User: The target is large ribosomal subunit protein mL53 from Oomycota, possibly one domain of it: MAARDVIRFLKKAEISFSSFDSRATGACEFYRQLNATKTKKVNPKCEVVYNVAVHGKSDPLIKLTFINDKQEKYHVPGRDVRDIFNDIEYHCSQIESDLEAQGKSMD

The starting antibody Fv, numbered sequentially along each chain, is: VH: EVQLVQSGAEVKKPGASVKVSCKASGYTFTGYAIHWVRQAPGQGLEWIGGISLLLDMTVYRRKFQGRVTMTADTSTSTVYMELSSLRSEDTAVYYCARQVPSGYFDVWGQGTLVTVSS VL: DVQVTQSPSSLSASVGDRVTITCRSSQSIQYDDVTNLLSWYLHKPGKAPQLLIYEASNRASGVPDRFSGSGSGTDFTLTISSLQPEDFATYYCMQYYNFPITFGQGTKVEIK

Computed backbone of the complex, before any changes:
Amino acid sequence: MAARDVIRFLKKAEISFSSFDSRATGACEFYRQLNATKTKKVNPKCEVVYNVAVHGKSDPLIKLTFINDKQEKYHVPGRDVRDIFNDIEYHCSQIESDLEAQGKSMD
Amino acid sequence: EVQLVQSGAEVKKPGASVKVSCKASGYTFTGYAIHWVRQAPGQGLEWIGGISLLLDMTVYRRKFQGRVTMTADTSTSTVYMELSSLRSEDTAVYYCARQVPSGYFDVWGQGTLVTVSS
Amino acid sequence: DVQVTQSPSSLSASVGDRVTITCRSSQSIQYDDVTNLLSWYLHKPGKAPQLLIYEASNRASGVPDRFSGSGSGTDFTLTISSLQPEDFATYYCMQYYNFPITFGQGTKVEIK
């Protein structure tokens, strides 16, 4: 849901979309929220990158590297930003559960 | 006919700002992006940045970040580029160019000479 | 950043000559098997730049057949098969694979 919650689980977020793709509104908003100053302060080590697809031939794509080094790709044409965050939070939940099983916390 | 018509030449002093306009006609304004490219005397072409009207998003070359602002007025089909804290090396002809969805520039404005002199 | 470098920086030629200009990018700008994100522009003093070639090899509308583009990956060529008086100009390649968009330094084609 909130970009501040998600960024805690990330080493890198690479967001790619064409500025000509009307289906990219969600990806664009995801980038804006993750790149916001308040969000970046939560995890200054997370690299947030807008990879410019200067061409409109590819679907909007979010590629994440999590703190456990797992990489996930989310193809998000026409996806609302809330739904994008919900999908990512599912993977964040798994990481948090794994840490708790090891007696660790995100802090 | 697709046209980009720019505002006229400007003479500015160091430290001032300049705002150049680029009026588009002959196409669906919001279906394309507008970029700005300059050429200083004796130099090649240098990309400054661009604005996507569909996503309301700007991208600037790093050296201009903090000094350049690009805006659009969809009611007049006009894009503006404002460059602040002008220096003598900002003397150049400034072009606007239409970016097609495939990414290249297909139509260019006639250019606007900006002269920065003390 | 992707840099593009042109060669030569200038050349002298006569009407009717075949002219070749090369552009080399610092990394591949090939998007897929057939698509390379490089364009070529013609520029004369006091005029707007004019698109000649897009996607490395496609001639823009209204551009004469004597202009052709080729290459892939990192190495690209603009060819003018028979130089005409109106072709004396500066030519630029531009990569549009990633931001920042970058131009070659230009190739000035002068009358011999």

Reply: All structures and binding outcomes here are computer predictions, not measurements.

User: The first trial is heavy L55H in CDR-H2. The starting design has no reliable pose, so the leucine's contacts are unknown. Gain, loss, or wash?

Reply: A predicted wash. The histidine lies against target S19, A24 and C28 and hydrogen-bonds to the backbone of target D21, while its own backbone bonds to target R32. These contacts bring no clear advantage, so the parent sequence keeps leucine.

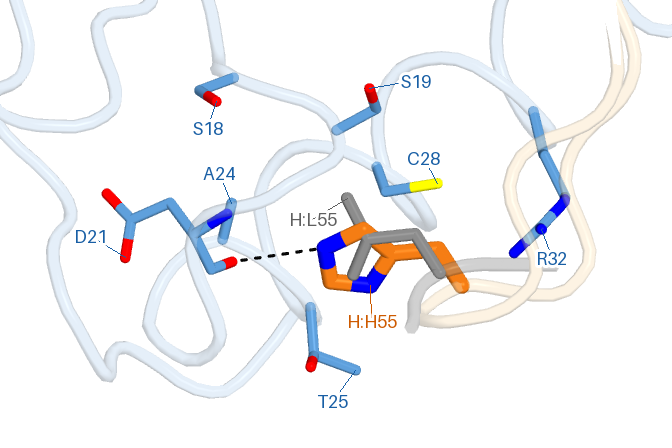
Heavy L55H, with the old side chain gray, the new one orange, and target residues including S19, D21, C28 and R32 blue. Each close-up shows one of several predicted models, with close polar atoms joined by dashes; a bond that most other predictions lack is treated as absent in the text.

User: Next come heavy A33P, light I29V and light F99A, again with the old contacts unknown. Do they improve binding, or are they a liability?

Reply: They improve predicted binding, and all three enter the parent sequence. Heavy P33 rests on target F20, light A99 grazes target V52 and V54, and light V29 makes no lasting contact. Proline may offer the aromatic ring a nonpolar surface while alanine relieves crowding, but this trial cannot separate their effects.

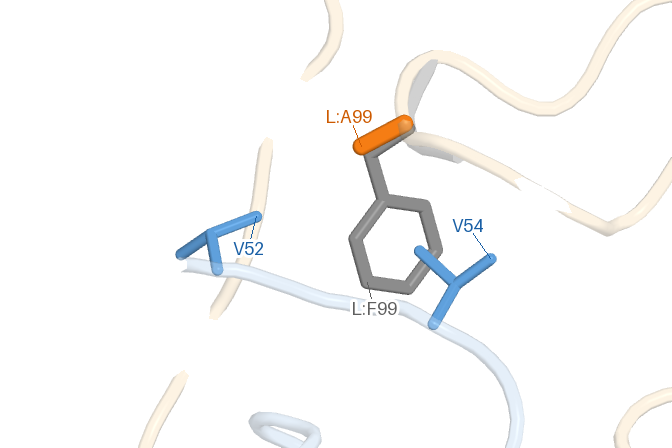
Light F99A near target V52 and V54, with the old binder laid onto the new pose.

User: Heavy P33 rests on target F20, the backbone of heavy D56 bonds to target R32, and light N98 brushes target V54. Verdict on heavy P33A, heavy D56G and light N98E together?

Reply: Strongly detrimental in the prediction, so they are dropped. No reliable pose remains. Losing the proline's packing or loosening CDR-H2 with glycine could be responsible, as could the added charge.

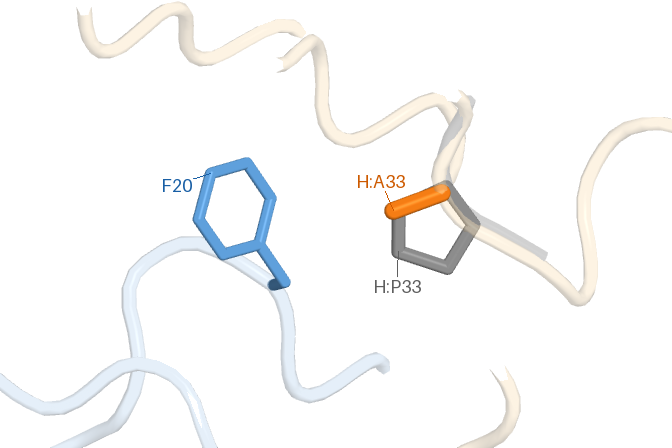
Heavy P33A beside target F20, with the variant laid onto the earlier pose.

User: Heavy I51 only skims target F20, and heavy G103 skims target V54 and H55. How is the thermodynamic favourability of binding affected by heavy I51H with heavy G103E?

Reply: It is predicted to rise sharply, and both join the parent sequence. Heavy E103 forms a salt bridge with target K57, while heavy H51 still only skims target F20. Heavy L54 gains packing on target T25, and heavy S102 gains packing on target H55 and a backbone-to-backbone hydrogen bond with target F20. Heavy Q99 and P101 lose hydrogen bonds to target V54 and G56 respectively, and light I101 stops packing on target V54. Pairing glutamate with lysine is a plausible source of the gain, though neither replacement is tested alone.

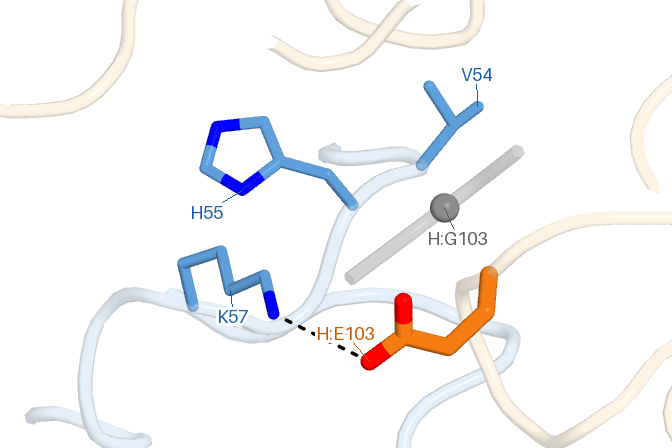
Heavy G103E with target V54, H55 and K57.

User: Heavy S102 in CDR-H3 now has that backbone bond to target F20 and lies against target H55. Quick check on heavy S102F: gain, loss, or wash?

Reply: A large predicted loss, so serine stays. The variant has no dependable pose. Where two backbones approach this closely, there is probably too little room for a phenyl ring.

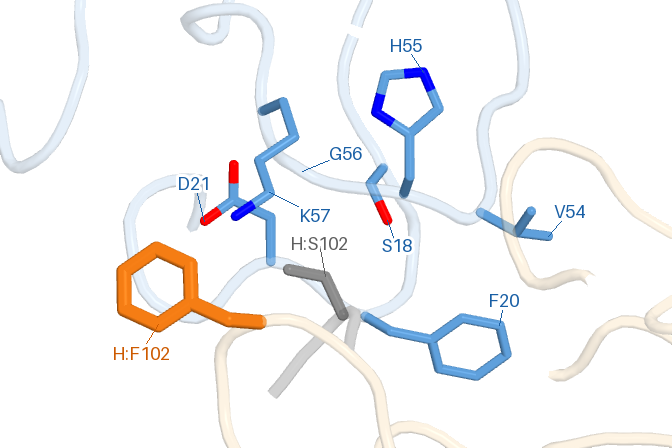
Heavy S102F laid onto the earlier pose, near target F20, H55 and G56.

User: Its neighbour, heavy P101, lightly touches target F20 and S22. Does heavy P101Y improve binding, or is it a liability?

Reply: Neither; it is predicted to be neutral, and proline stays. The tyrosine finds no stable contact, and heavy S102 loses its bond to target F20 and its packing on target H55. Those two contacts therefore seem dispensable here.

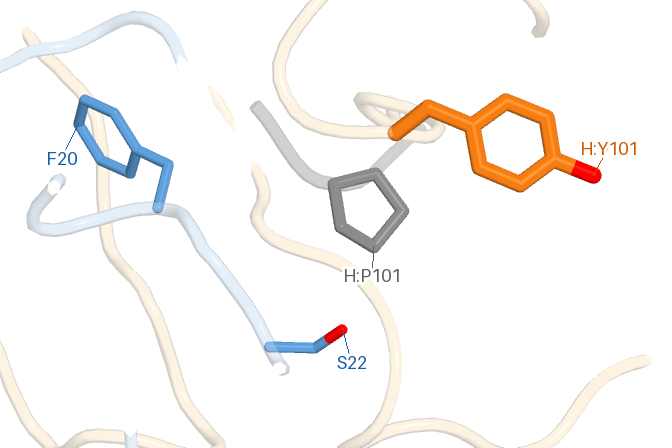
Heavy P101Y with target F20 and S22.

User: Heavy L54 in CDR-H2 sits against target S22 and T25. Verdict on heavy L54Y?

Reply: Detrimental to predicted binding, so it is not kept. The tyrosine lies along target F20, D21 and S22 and hydrogen-bonds to the backbone of F20, but no longer packs against T25. Leucine may simply fit better where the target's loop meets its helix, and a new hydrogen bond need not compensate.

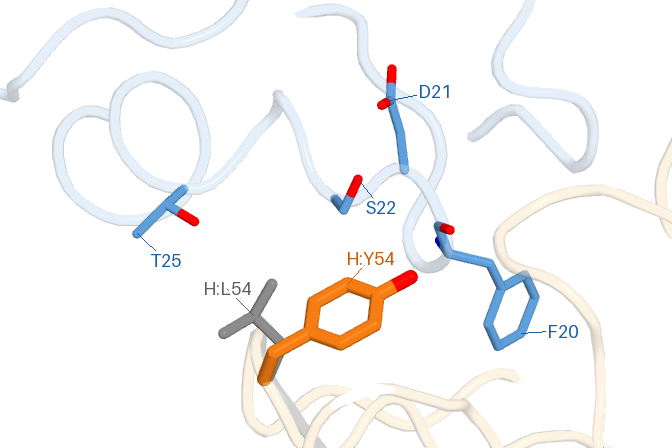
Heavy L54Y with target F20, D21, S22 and T25.

User: Heavy G50 grazes target F20, and heavy D56 has its backbone bond to target R32. What do heavy G50K and heavy D56S do to the favourability of binding?

Reply: It falls steeply in the model, and both are discarded. The pose shifts, with heavy K50 hydrogen-bonding to target S19 and Y50 and heavy S56 holding no steady contact. Target F20 trades heavy H35 and S52 for heavy Y32 and L54, heavy S52 loses its bond to target S19, and heavy R62 comes near the like charge of target K40. A long lysine in place of glycine may force this rearrangement, although the serine could contribute.

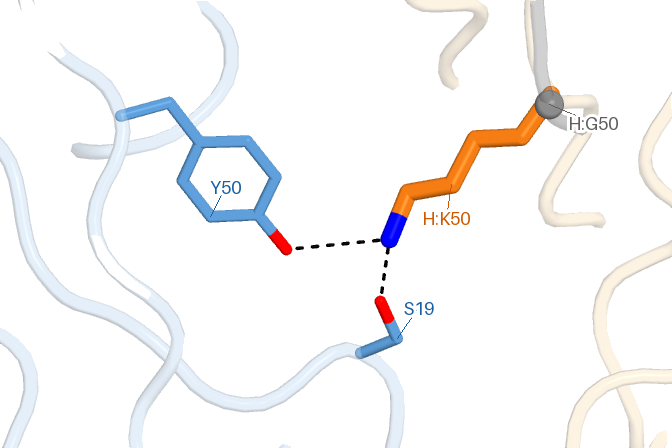
Heavy G50K with target S19 and Y50, with the old binder laid onto the new pose.

User: Light Y97 in CDR-L3 makes glancing contact with target V54 and H55. Is light Y97S a gain, a loss, or a wash?

Reply: A wash, as modelled, and tyrosine stays. Serine just reaches target H55. The ring apparently contributes little at this lightly engaged position.

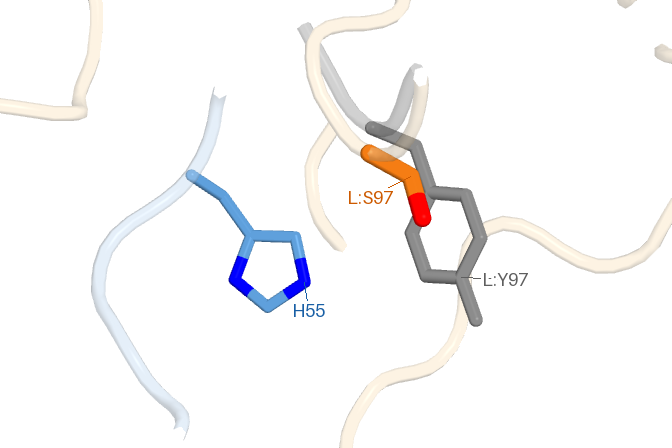
Light Y97S beside target H55.

User: Take that same tyrosine along with light A99, which brushes target V54. Do light Y97R and light A99F improve binding, or are they a liability?

Reply: They are a predicted liability, and neither is kept. The arginine lies against target H55, and the phenylalanine against target F20, V52 and V54. Heavy S102 loses its contacts with target F20 and H55, while heavy E103 exchanges its salt bridge for packing on target H55 and a bond to the backbone of target G56. Added bulk in CDR-L3 may be disturbing CDR-H3.

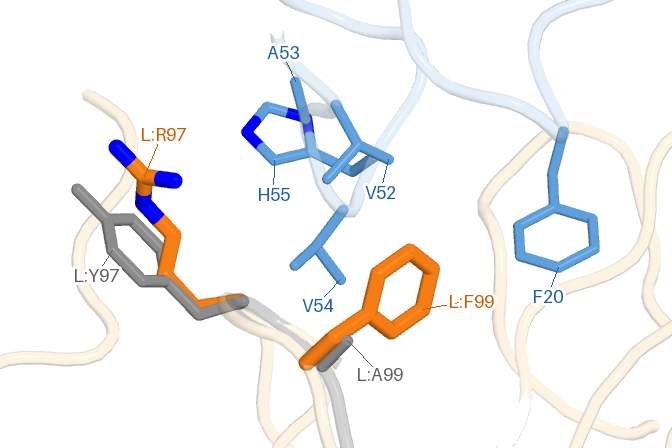
Light Y97R and A99F with target F20, V52, V54 and H55.

User: Back to heavy L54, against target S22 and T25. Verdict on heavy L54M?

Reply: Detrimental, by prediction, so leucine remains. Methionine touches the same two residues, so the contacts do not explain the drop. Since tyrosine also fares worse, the site may prefer leucine's compact, branched shape.

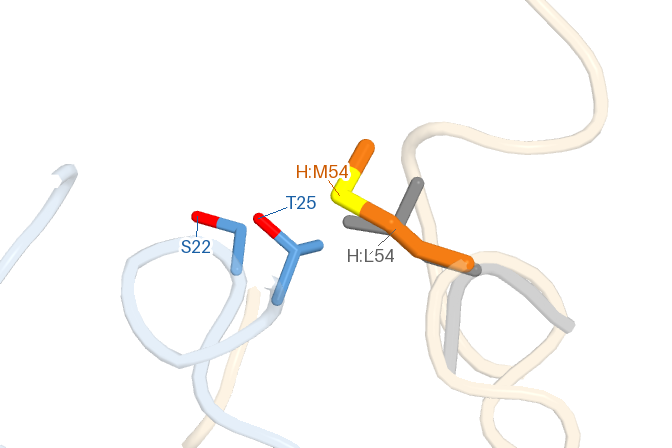
Heavy L54M with target S22 and T25.

User: Light N98 only just reaches target V54. How does light N98S affect the thermodynamic favourability of binding?

Reply: It is essentially unaffected in the prediction, and the parent sequence stands. Serine makes the same faint contact, suggesting that either small polar residue serves at this edge of the interface.

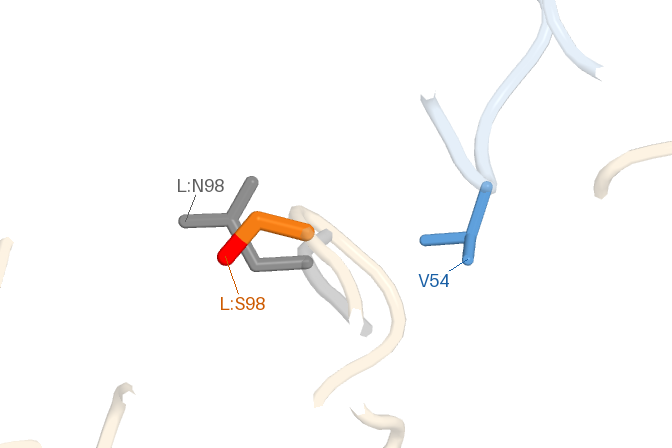
Light N98S beside target V54.

User: Heavy H35 and S52 both press against target F20, and the serine also hydrogen-bonds to the backbone of target S19. Heavy H35F with heavy S52Y: gain, loss, or wash?

Reply: A large computed loss, and both are rejected. No trustworthy pose emerges. The larger side chains may overfill the space around target F20, though either one alone could be responsible.

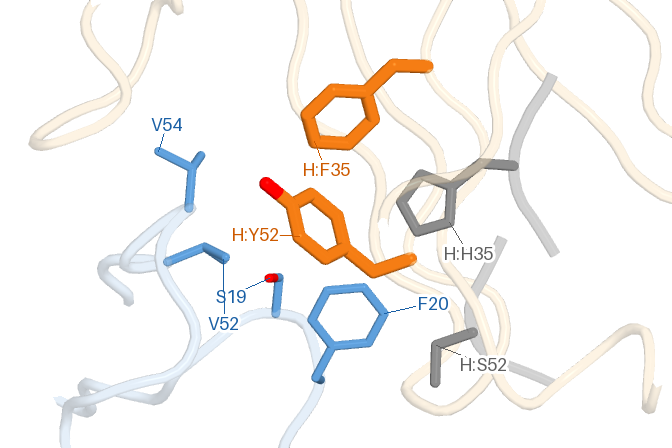
Heavy H35F and S52Y with target S19, F20, V52 and V54.

User: What about light A99F alone, replacing the alanine that brushes target V54? Improvement or liability?

Reply: A liability for predicted binding, so alanine stays. The ring packs against target F20 and V52, while heavy S102 loses its packing on target H55. This reversal isolates one of the second trial's replacements and supports a small residue here, perhaps because it leaves the target room to settle against CDR-H3.

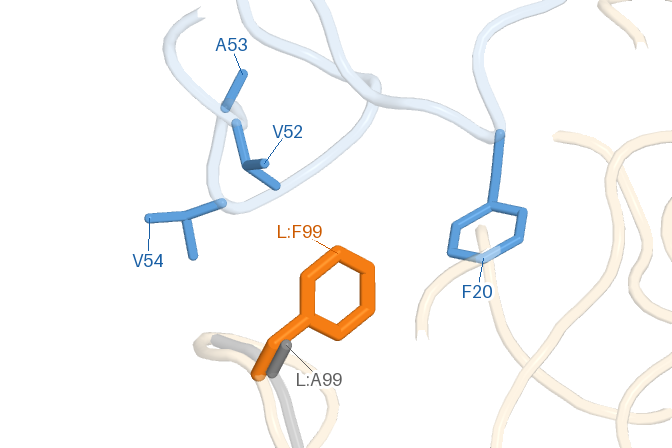
Light A99F with target F20, V52, A53 and V54.

User: Heavy L55 nestles among target F17, S19, A24, T25 and C28, with a backbone bond to target R32. Light Y31 and L37 both lie against target H55 and K57. Verdict on heavy L55D, light Y31N and light L37V?

Reply: Severely detrimental in the model, and none is carried forward. The variant lacks a reliable pose. Aspartate would put a charge into a largely nonpolar patch, and the shorter light-chain residues would cover less of the target's loop. The cost cannot be assigned to any one replacement.

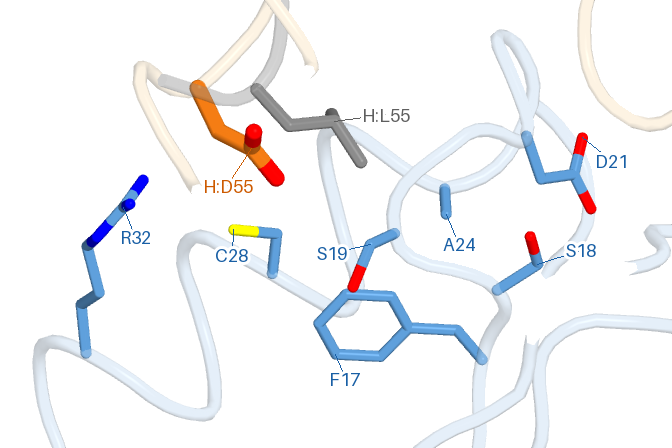
Heavy L55D laid onto the earlier pose, near target F17, S19, A24, C28 and R32.

User: Heavy P101 skims target F20 and S22, heavy E103 pairs with target K57, and light A99 skims target V54. How does the favourability of binding respond to heavy P101Y, heavy E103G and light A99F?

Reply: It is predicted to drop a long way, leaving the parent sequence unchanged. No pose is dependable. Alone, heavy P101Y is neutral and light A99F costs less than this, so removing the salt bridge plausibly adds to the damage, though the replacements may also interact.

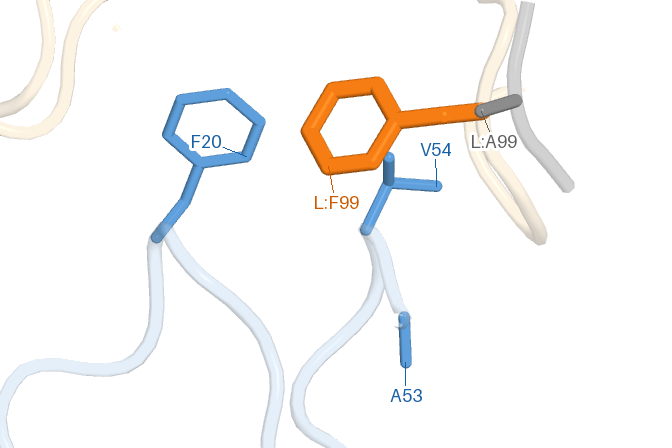
Light A99F laid onto the earlier pose, near target F20, A53 and V54.

User: Heavy L53 in CDR-H2 has no lasting contact with the target. Quick check on heavy L53P: gain, loss, or wash?

Reply: A predicted gain, and it joins the parent sequence. Proline makes no lasting contact either, and heavy S52 loses its bond to target S19 and its packing on target F20, so the contacts do not account for the result. Proline restricts the backbone and might steady the loop carrying heavy L54 and L55.

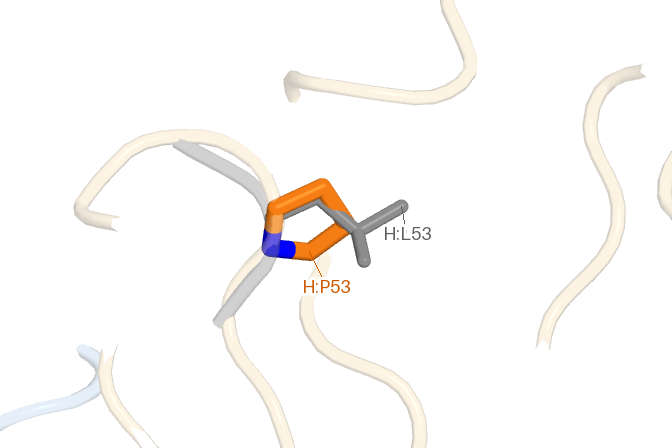
Heavy L53P, with no target residue close enough to be drawn.

User: Which design comes out best overall?

Reply: The one carrying heavy A33P, I51H, L53P and G103E with light I29V and F99A. Its predicted binding is far better than the starting design's, and its interface is modelled with confidence.

Its sequence is: VH: EVQLVQSGAEVKKPGASVKVSCKASGYTFTGYPIHWVRQAPGQGLEWIGGHSPLLDMTVYRRKFQGRVTMTADTSTSTVYMELSSLRSEDTAVYYCARQVPSEYFDVWGQGTLVTVSS VL: DVQVTQSPSSLSASVGDRVTITCRSSQSVQYDDVTNLLSWYLHKPGKAPQLLIYEASNRASGVPDRFSGSGSGTDFTLTISSLQPEDFATYYCMQYYNAPITFGQGTKVEIK

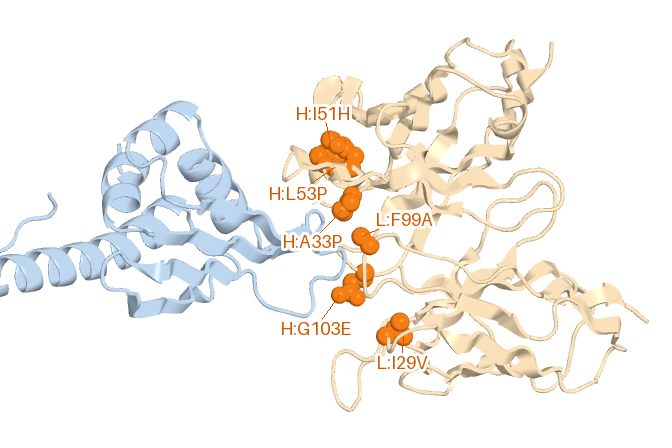
The whole final complex, with the target pale blue, the binder pale orange and the side chains that differ from the start as orange spheres.

User: What does this target want from a binder?

Reply: The predictions favour a snug enclosure for target F20, formed by heavy P33, H35, V59, Q99 and S102. Nearby side chains do best small, with serine at heavy 102 and alanine at light 99 each preferred to phenylalanine.

They also favour nonpolar CDR-H2 side chains against the target's strand and helix. Heavy L55 and M57 cover target F17, S19 and C28, and heavy L54 meets target S22 and T25, where leucine outperforms tyrosine and methionine. The backbones of heavy L55 and D56 bond to target R32, and proline at heavy 53 appears to help indirectly.

At the target's H55 and K57 loop, the favoured arrangement combines charge and packing. Heavy E103 and light E55 form salt bridges with the lysine, while light Y31 and L37 lie against both residues. Light 97 and 98 each tolerate serine without benefit.

The predictions argue against extra bulk around target F20, even when it adds contacts. On the less direct evidence of combined replacements, they also disfavour enlarging heavy 35, 50 or 52, placing an acid at heavy 55, shortening light Y31 and L37, or removing the acid at heavy 103.